Scientist: The target is a bacterial glyoxalase/fosfomycin resistance/dioxygenase domain-containing protein: MYLGHFSVSLAVKDIRKSLTFYEALGFEKLDGDVEQNWLILKSGEAKIGLFQGMFEEDLLTFNPSDARALEKALKDKGIEPETGTSGDEGPAHFVLKDPDGRTILVDQF

The starting binder is an antibody Fv, numbered sequentially along each chain: VH: EVQLVQSGAEVKKPGSSVKVSCKASGGISPTSLISWVRQAPGQGLEWMGVILPKFRITNYAQKFQGRVTITADESTSTAYMELSSLRSEDTAVYYCARSSIHFPGFAYWGQGTLVTVSS VL: NFMLTQPHSVSESPGKTVTISCTRSSGSITSSFVQWYQQRPGSAPTTVIYENSERPSGVPDRFSGSIDSSSNSASLTISGLKTEDEADYYCQSLDVSLSESVFGGGTKLTVL

Modelled complex:
């Protein structure tokens, strides 16, 4: 089972302070607009998203090639998504909660 | 089965506006992006702008700033592109294309909408 | 603010290998990921490479993408050419400073 590429969407209180912090760690802007309160930063293979006022919590994100097949496999293992996929083919996403309530977005684009 | 379905072809007069729709099947995730890209006859692909539908955040190519408006209705999973003050040079096939905040690139494209501007 | 320059056309025989270049005019090709799209006549584009070298599901492994920092370019390589590969090919990347997507001018691939 392969969930695809991983990234994290961090809910931040002050995106400018956060940008300064992550730039000091060696991250560079890959996308987004600080004036629009969102940024995607990259350092090597590490990608993080910074979002001010958009998400209430951090999101763990995976981008698989086939979200519907993953959802089925997880259900077969007794893991029920909080929000399931819809339709039979094409783009899809589902949402999981881990045992500590962390939100996992599995998003096939 | 098409993942992005666009509205039909339109014939417009110079000076008017056009609004093209793009319905995303499978729903729109919080990190989904919808871009609009046009292609004039015999020409290459030209990016016009993008929306992050969840939060209605947009960015437009400088060439189209002031003439293009991109909107979305999350409840119907539909994005719209409106181009005003049409000229004959705006005759093109207009595509919507889907990507994600965390991954650049247009993974899915609509079928295209031909907009013809003629006097 | 930069341009992506592609050859106008390339041609090669079935079974052979072709490479299509995509050269960035200013700033580094490594500043942002490069995507490649295939467009057959009368059809919408489809993605054949994203993030420099990744293939979407359903794209055969004879399509590959690469980056050459020294020439400031990306390349799409198609091995084992088939007549169905005859199409226009576009590279694309993000201008990070403007938050705008930039397409190359396109390359017409003819399979003789």
């Amino acid at each position: 089972m392969y969930l695809g590429h991983f990234s994290v969407s961090l809910a931040v209180k002050d995106i400018r302070k956060s940008l300064t912090f992550y730039e000091a760690l060696g991250f560079e802007k890959l996308d987004g607009d600080v004036e629009q309160n969102w940024l995607i930063l990259k350092s090597g293979e590490a990608k993080i998203g910074l979002f001010q006022g958009m998400f209430e919590e951090d999101l763990l994100t995976f981008n698989p090639s086939d979200a519907r097949a993953l959802e089925k496999a997880l259900k077969d293992k007794g893991i029920e998504p909080e929000t399931g996929t819809s339709g039979d083919e094409g783009p899809a996403h589902f949402v999981l909660k881990d045992p500590d309530g962390r939100t996992i977005l599995v998003d096939q684009f | 089965e098409v993942q992005l379905v666009q509205s039909g072809a339109e014939v417009k007069k110079p000076g008017s506006s056009v609004k093209v729709s793009c319905k995303a099947s499978g729903g729109i995730s919080p990190t989904s992006l919808i871009s609009w890209v046009r292609q004039a006859p015999g020409q290459g692909l030209e990016w016009m702008g993008v929306i992050l539908p969840k939060f209605r955040i947009t960015n437009y190519a400088q060439k189209f700033q002031g003439r293009v408006t991109i909107t979305a209705d999350e409840s119907t999973s539909t994005a719209y592109m409106e181009l005003s003050s049409l000229r004959s040079e705006d005759t093109a096939v207009y595509y919507c294309a889907r990507s994600s905040i965390h991954f650049p690139g247009f993974a899915y494209w609509g079928q295209g909408t031909l907009v013809t501007v003629s006097s | 603010n930069f341009m992506l320059t592609q050859p106008h056309s390339v041609s090669e025989s079935p079974g052979k290998t072709v490479t299509i270049s995509c050269t960035r005019s200013s700033g580094s090709i490594t500043s942002s990921f490069v995507q490649w799209y295939q467009q057959r006549p009368g059809s919408a584009p489809t993605t054949v490479i994203y993030e420099n070298s990744e293939r979407p599901s359903g794209v055969p492994d004879r399509f590959s993408g690469s980056i050459d920092s020294s020439s400031n370019s990306a390349s799409l390589t198609i091995s084992g050419l088939k007549t169905e590969d005859e199409a226009d090919y576009y590279c694309q990347s993000l201008d990070v400073s403007l938050s705008e997507s930039v397409f190359g001018g396109g390359t017409k691939l003819t399979v003789l």

What does the site look like?

Colleague: It is mostly strands. Heavy CDR-H3 lies across them, heavy CDR-H1 hydrogen-bonds to target Asp107, and the light chain meets target Lys29 through Gly32 and Lys47. All structures and binding effects here are computed, not measured.

Scientist: Is heavy I101R an upgrade?

Colleague: No, a large predicted downgrade. In CDR-H3, Ile101 nestles against target Trp38, Ile40 and Phe51. The arginine design has no reliable pose, but a charge probably suits that hydrophobic patch poorly.

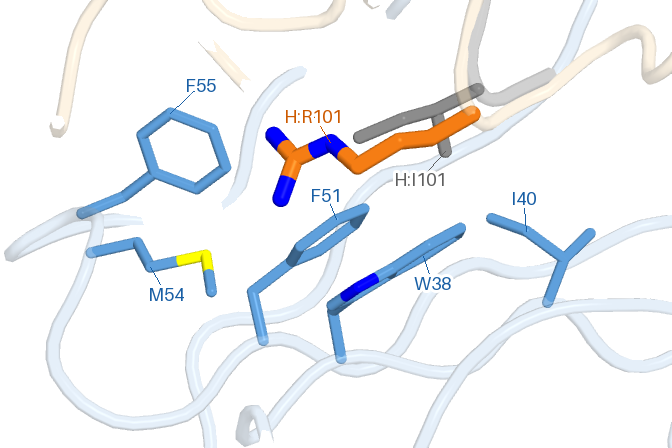
Heavy I101R near target Trp38, Ile40 and Phe51, with the old side chain gray, the new one orange and target residues blue. In every panel, a dashed line is a polar contact in that particular model; the text goes by what most predictions agree on, which may be fewer bonds.

Scientist: Do light E51V and V96Y together do anything to binding?

Colleague: Yes, they are predicted to weaken it greatly. Light Glu51 forms a salt bridge with target Lys47, while light Val96 touches target Lys29 and Leu30. Valine cannot keep that bridge, and tyrosine may crowd its neighbours, but the new arrangement is uncertain and neither replacement can be singled out.

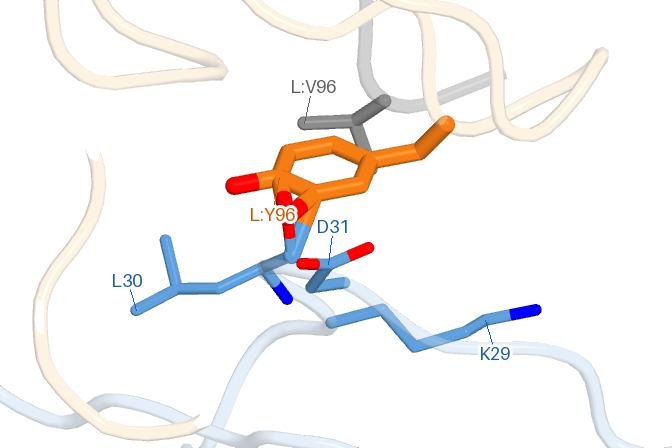
Light V96Y beside target Lys29, Leu30 and Asp31.

Scientist: Is complex formation favoured or disfavoured by heavy G26H with S29K?

Colleague: Strongly disfavoured, in the prediction. In CDR-H1, Gly26 only grazes the target, whereas Ser29 rests on target His93 and hydrogen-bonds to Asp107. Added bulk or a lost bond could be responsible, though there is no dependable structure to tell us.

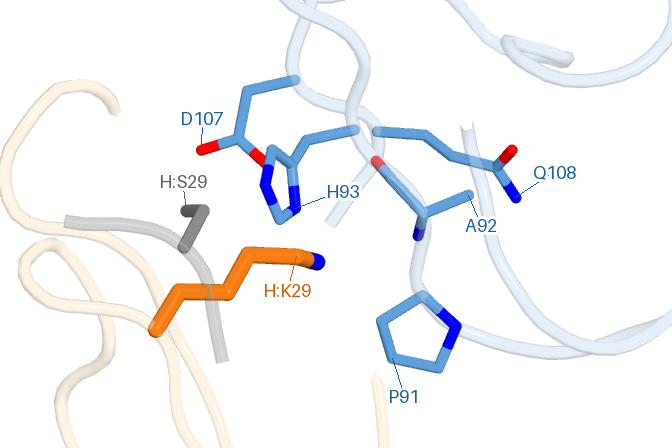
Heavy S29K near target His93 and Asp107.

Scientist: Does heavy I57P make a better or a worse binder?

Colleague: A worse one, as modelled. Ile57 in CDR-H2 contacts target Gln36, Trp38 and Met54. Where proline would sit is unclear; it may sacrifice that packing or distort the backbone.

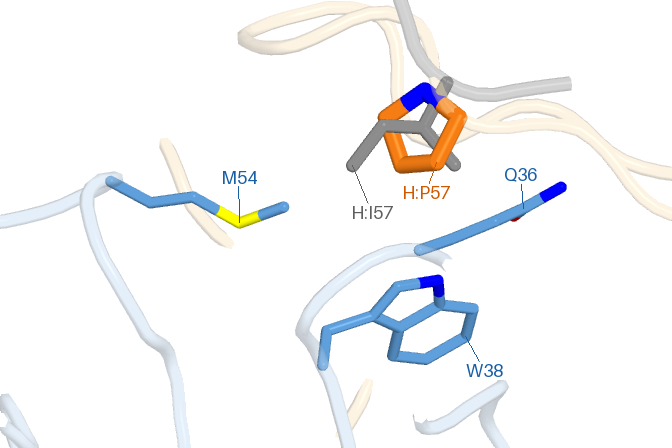
Heavy I57P beside target Gln36, Trp38 and Met54.

Scientist: Say we put in heavy I28S and H102L. Gain, loss, or no real change?

Colleague: A predicted loss. Heavy Ile28 hardly reaches target His93, but heavy His102 hydrogen-bonds to target Ser7 and Ser9. Leucine offers neither those bonds nor a flat ring. That may matter, although the pose is unresolved and I28S could contribute.

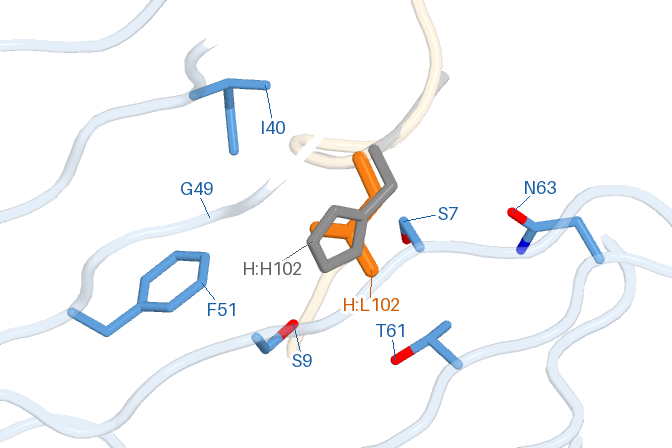
Heavy H102L near target Ser7, Ser9 and Thr61.

Scientist: Is heavy H102F alone an upgrade?

Colleague: Yes, a large predicted upgrade, and this design becomes the reference. Phenylalanine gives up both serine hydrogen bonds but keeps the backbone bond to target Lys47, and lies against target Ser7, Ile40, Lys47, Ile48 and Gly49. The broader packing of a nonpolar ring apparently outweighs the lost bonds.

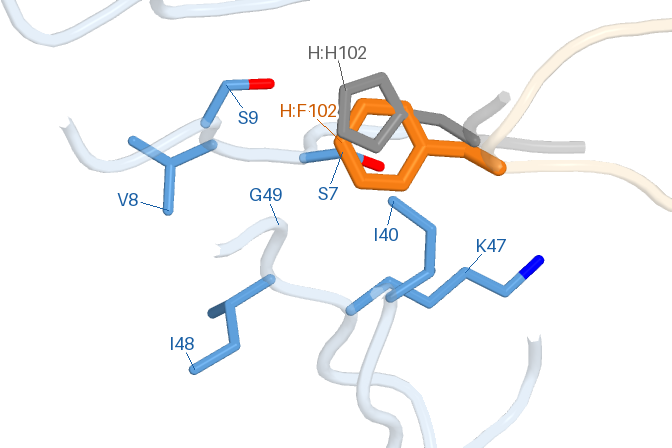
Heavy H102F among target Ser7, Ile40, Lys47, Ile48 and Gly49.

Scientist: Does adding heavy F55V and F102D affect binding at all?

Colleague: Yes, computed binding weakens sharply. In the reference, heavy Phe55 leans on target Met54 and Phe55, and heavy Phe102 covers the strands. No trustworthy pose emerges, but removing two rings and putting a charge near target Ile40 are plausible costs.

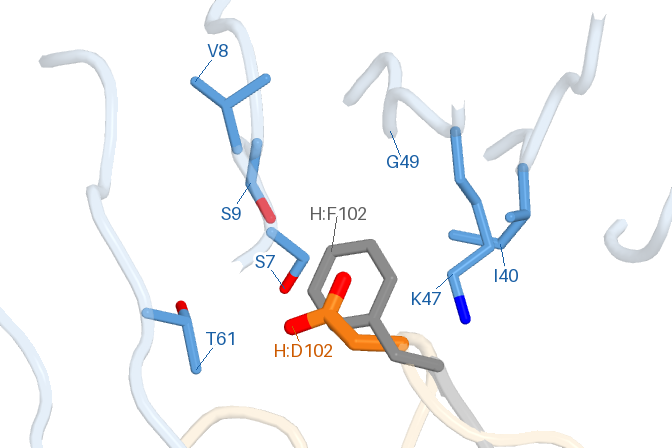
Heavy F102D near target Ser7, Ile40 and Lys47.

Scientist: Do heavy T31S and F102I favour or disfavour the complex?

Colleague: They are predicted to disfavour it strongly. Heavy Ser31 keeps the hydrogen bond to target Asp107 but loses threonine's contact with target Leu105. Heavy Ile102 retains its backbone bond, yet its packing shrinks to target Ser7 and Ile40. Heavy Glu1 also approaches the like-charged target Glu89. Both smaller side chains cover less, so either may contribute.

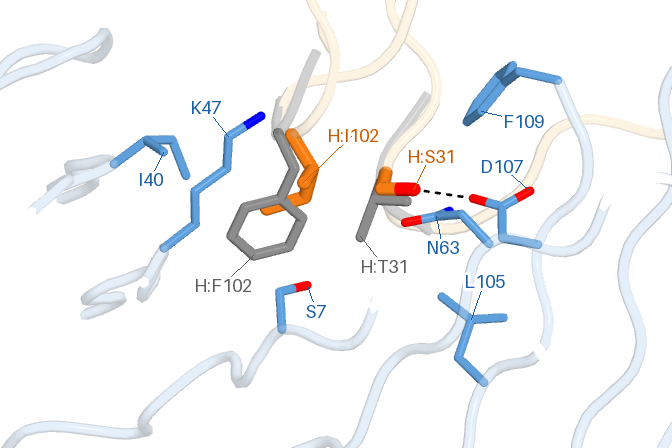
Heavy F102I and T31S with target Ser7, Ile40, Lys47, Leu105 and Asp107.

Scientist: How would you assess light L94I, better or worse?

Colleague: Neither; predicted binding stays comparable. Leu94 in CDR-L3 rests against target Asp31, while isoleucine only brushes target Leu30 and Asp31. That contact seems to matter little, and the reference keeps leucine.

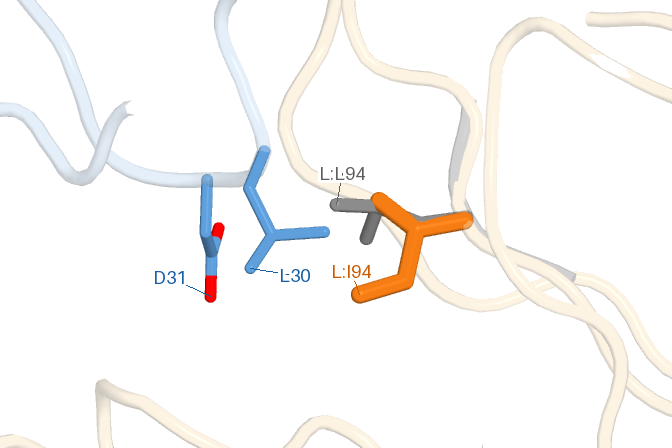
Light L94I beside target Leu30 and Asp31.

Scientist: Suppose we introduce heavy S29A and F103N. Gain, loss, or no real change?

Colleague: No real change is predicted, so neither is kept. Heavy Ala29 still touches target His93 but loses Leu105 and the bond to Asp107. Heavy Asn103 meets target Phe109, where phenylalanine meets target His5 and Asn63. The contacts don't explain why these losses are tolerated.

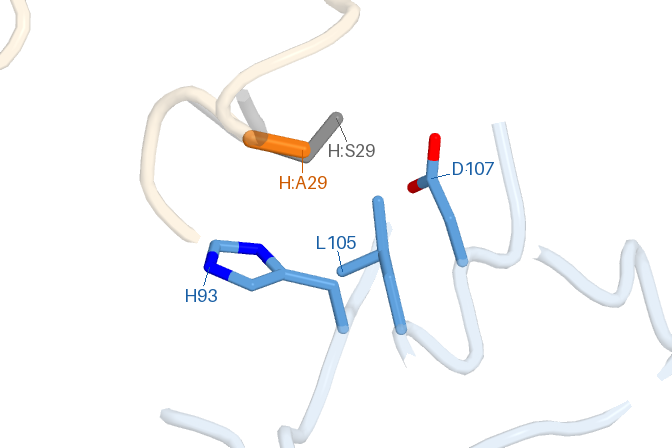
Heavy S29A near target His93, Leu105 and Asp107.

Scientist: Is light S99M an upgrade?

Colleague: No, a computed downgrade. Ser99 in CDR-L3 hydrogen-bonds to the backbone of target Gly32. Methionine trades that for packing against target Asp31 and Gly32, and heavy Asn59 gains a bond to target Gln36. A greasy side chain may simply suit this polar edge poorly.

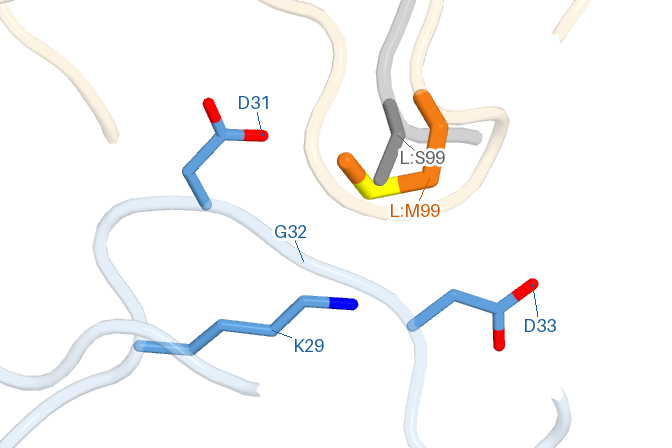
Light S99M beside target Asp31, Gly32 and Asp33.

Scientist: Do heavy L52F and light S99N do anything to binding?

Colleague: Yes, they strengthen predicted binding, and both enter the reference. Heavy Leu52 scarcely reaches target Trp38, whereas phenylalanine presses against target Trp38 and Phe51, as heavy Ile57 loses its Trp38 contact. Light Asn99 hydrogen-bonds to target Lys29 instead of Gly32. Aromatic packing, the new polar partner or both could be helping.

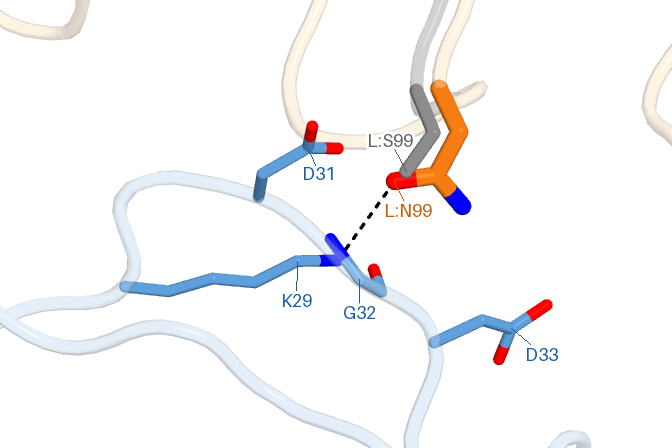
Light S99N near target Lys29 and Gly32.

Scientist: Is complex formation favoured or disfavoured by light V96I?

Colleague: Neither, as modelled, and valine stays. Both residues bond to target Lys29 through the backbone, which needs no particular side chain. Light Asn99 loses its own bond to that lysine, hinting that this bond is dispensable.

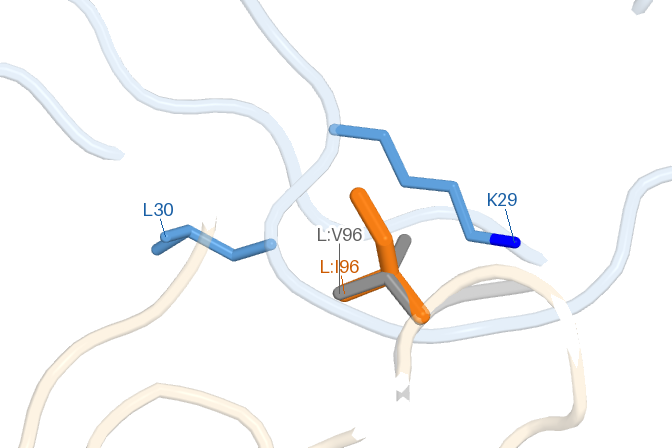
Light V96I beside target Lys29 and Leu30.

Scientist: Does heavy G105Y give a better or a worse binder?

Colleague: A better one, by prediction, and it becomes the reference. Gly105 in CDR-H3 has no consistent target contact. Tyrosine reaches target Phe109, and neighbouring heavy Pro104 now meets target Leu30. The ring probably supplies packing surface that glycine lacks.

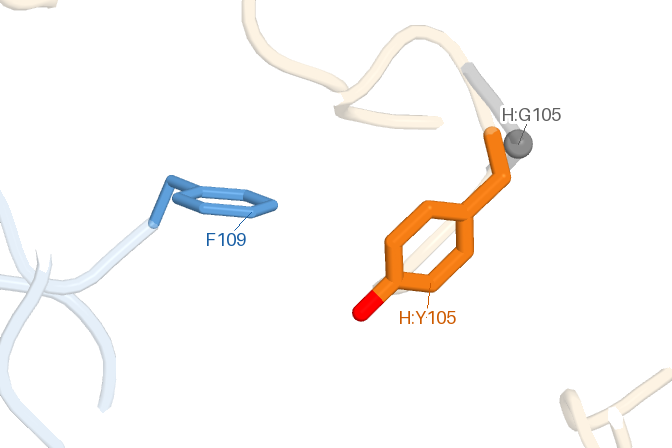
Heavy G105Y beside target Phe109.

Scientist: Say we engineer in heavy F52L and F102W. Gain, loss, or no real change?

Colleague: A predicted loss. Heavy Trp102 keeps most of phenylalanine's contacts, exchanging target Thr61 for Val8 and Gly49. Heavy Leu52 loses target Phe51 and only skims Trp38, which heavy Ile57 regains. Contacts with target Leu105, Phe55 and Gln36 are also lost elsewhere. The reversion may be costly, or the larger ring may shift the fit; this design cannot separate them.

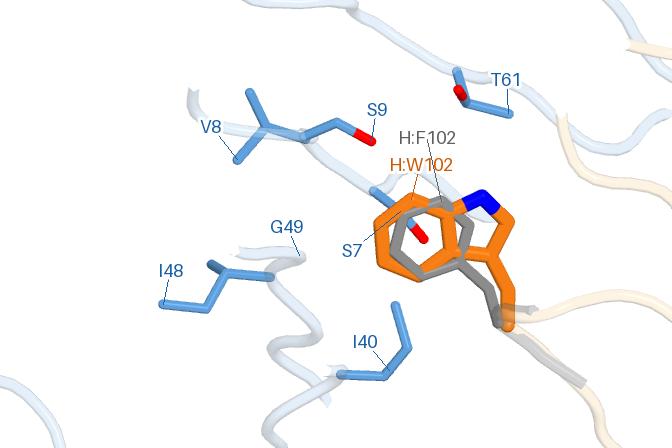
Heavy F102W among target Ser7, Val8, Ile40, Ile48 and Gly49.

Scientist: Which design is best overall?

Colleague: The one carrying heavy L52F, H102F and G105Y with light S99N. It is predicted to bind far better than the start, with a confidently modelled interface: VH: EVQLVQSGAEVKKPGSSVKVSCKASGGISPTSLISWVRQAPGQGLEWMGVIFPKFRITNYAQKFQGRVTITADESTSTAYMELSSLRSEDTAVYYCARSSIFFPYFAYWGQGTLVTVSS VL: NFMLTQPHSVSESPGKTVTISCTRSSGSITSSFVQWYQQRPGSAPTTVIYENSERPSGVPDRFSGSIDSSSNSASLTISGLKTEDEADYYCQSLDVSLNESVFGGGTKLTVL

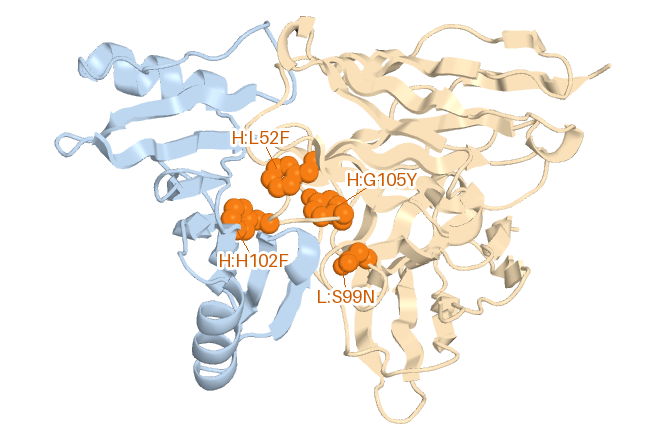
The final complex, with the target pale blue, the binder pale orange and side chains that differ from the start as orange spheres.

Scientist: So what does this target want from a binder?

Colleague: The predictions favour a hydrophobic, largely aromatic centre on the heavy chain. The clearest case is Phe102, against the strands around target Ile40 and Lys47. Heavy Ile101 covers target Trp38 and Phe51, heavy Ile57 meets target Met54, and heavy Tyr105 reaches target Phe109. Heavy Phe52 fits the pattern, though its support comes only from paired replacements.

At the edge, the favoured designs keep a small polar residue at light 99, light Glu51 opposite target Lys47, and heavy Thr31 bonded to target Asp107, although the latter two are never varied alone. Light 94 and 96 tolerate isoleucine without benefit.

The predictions argue against arginine at heavy 101, proline at heavy 57 and methionine at light 99. Every design replacing heavy Phe102 also fares worse, though always with a second replacement, so that ring is the safest choice.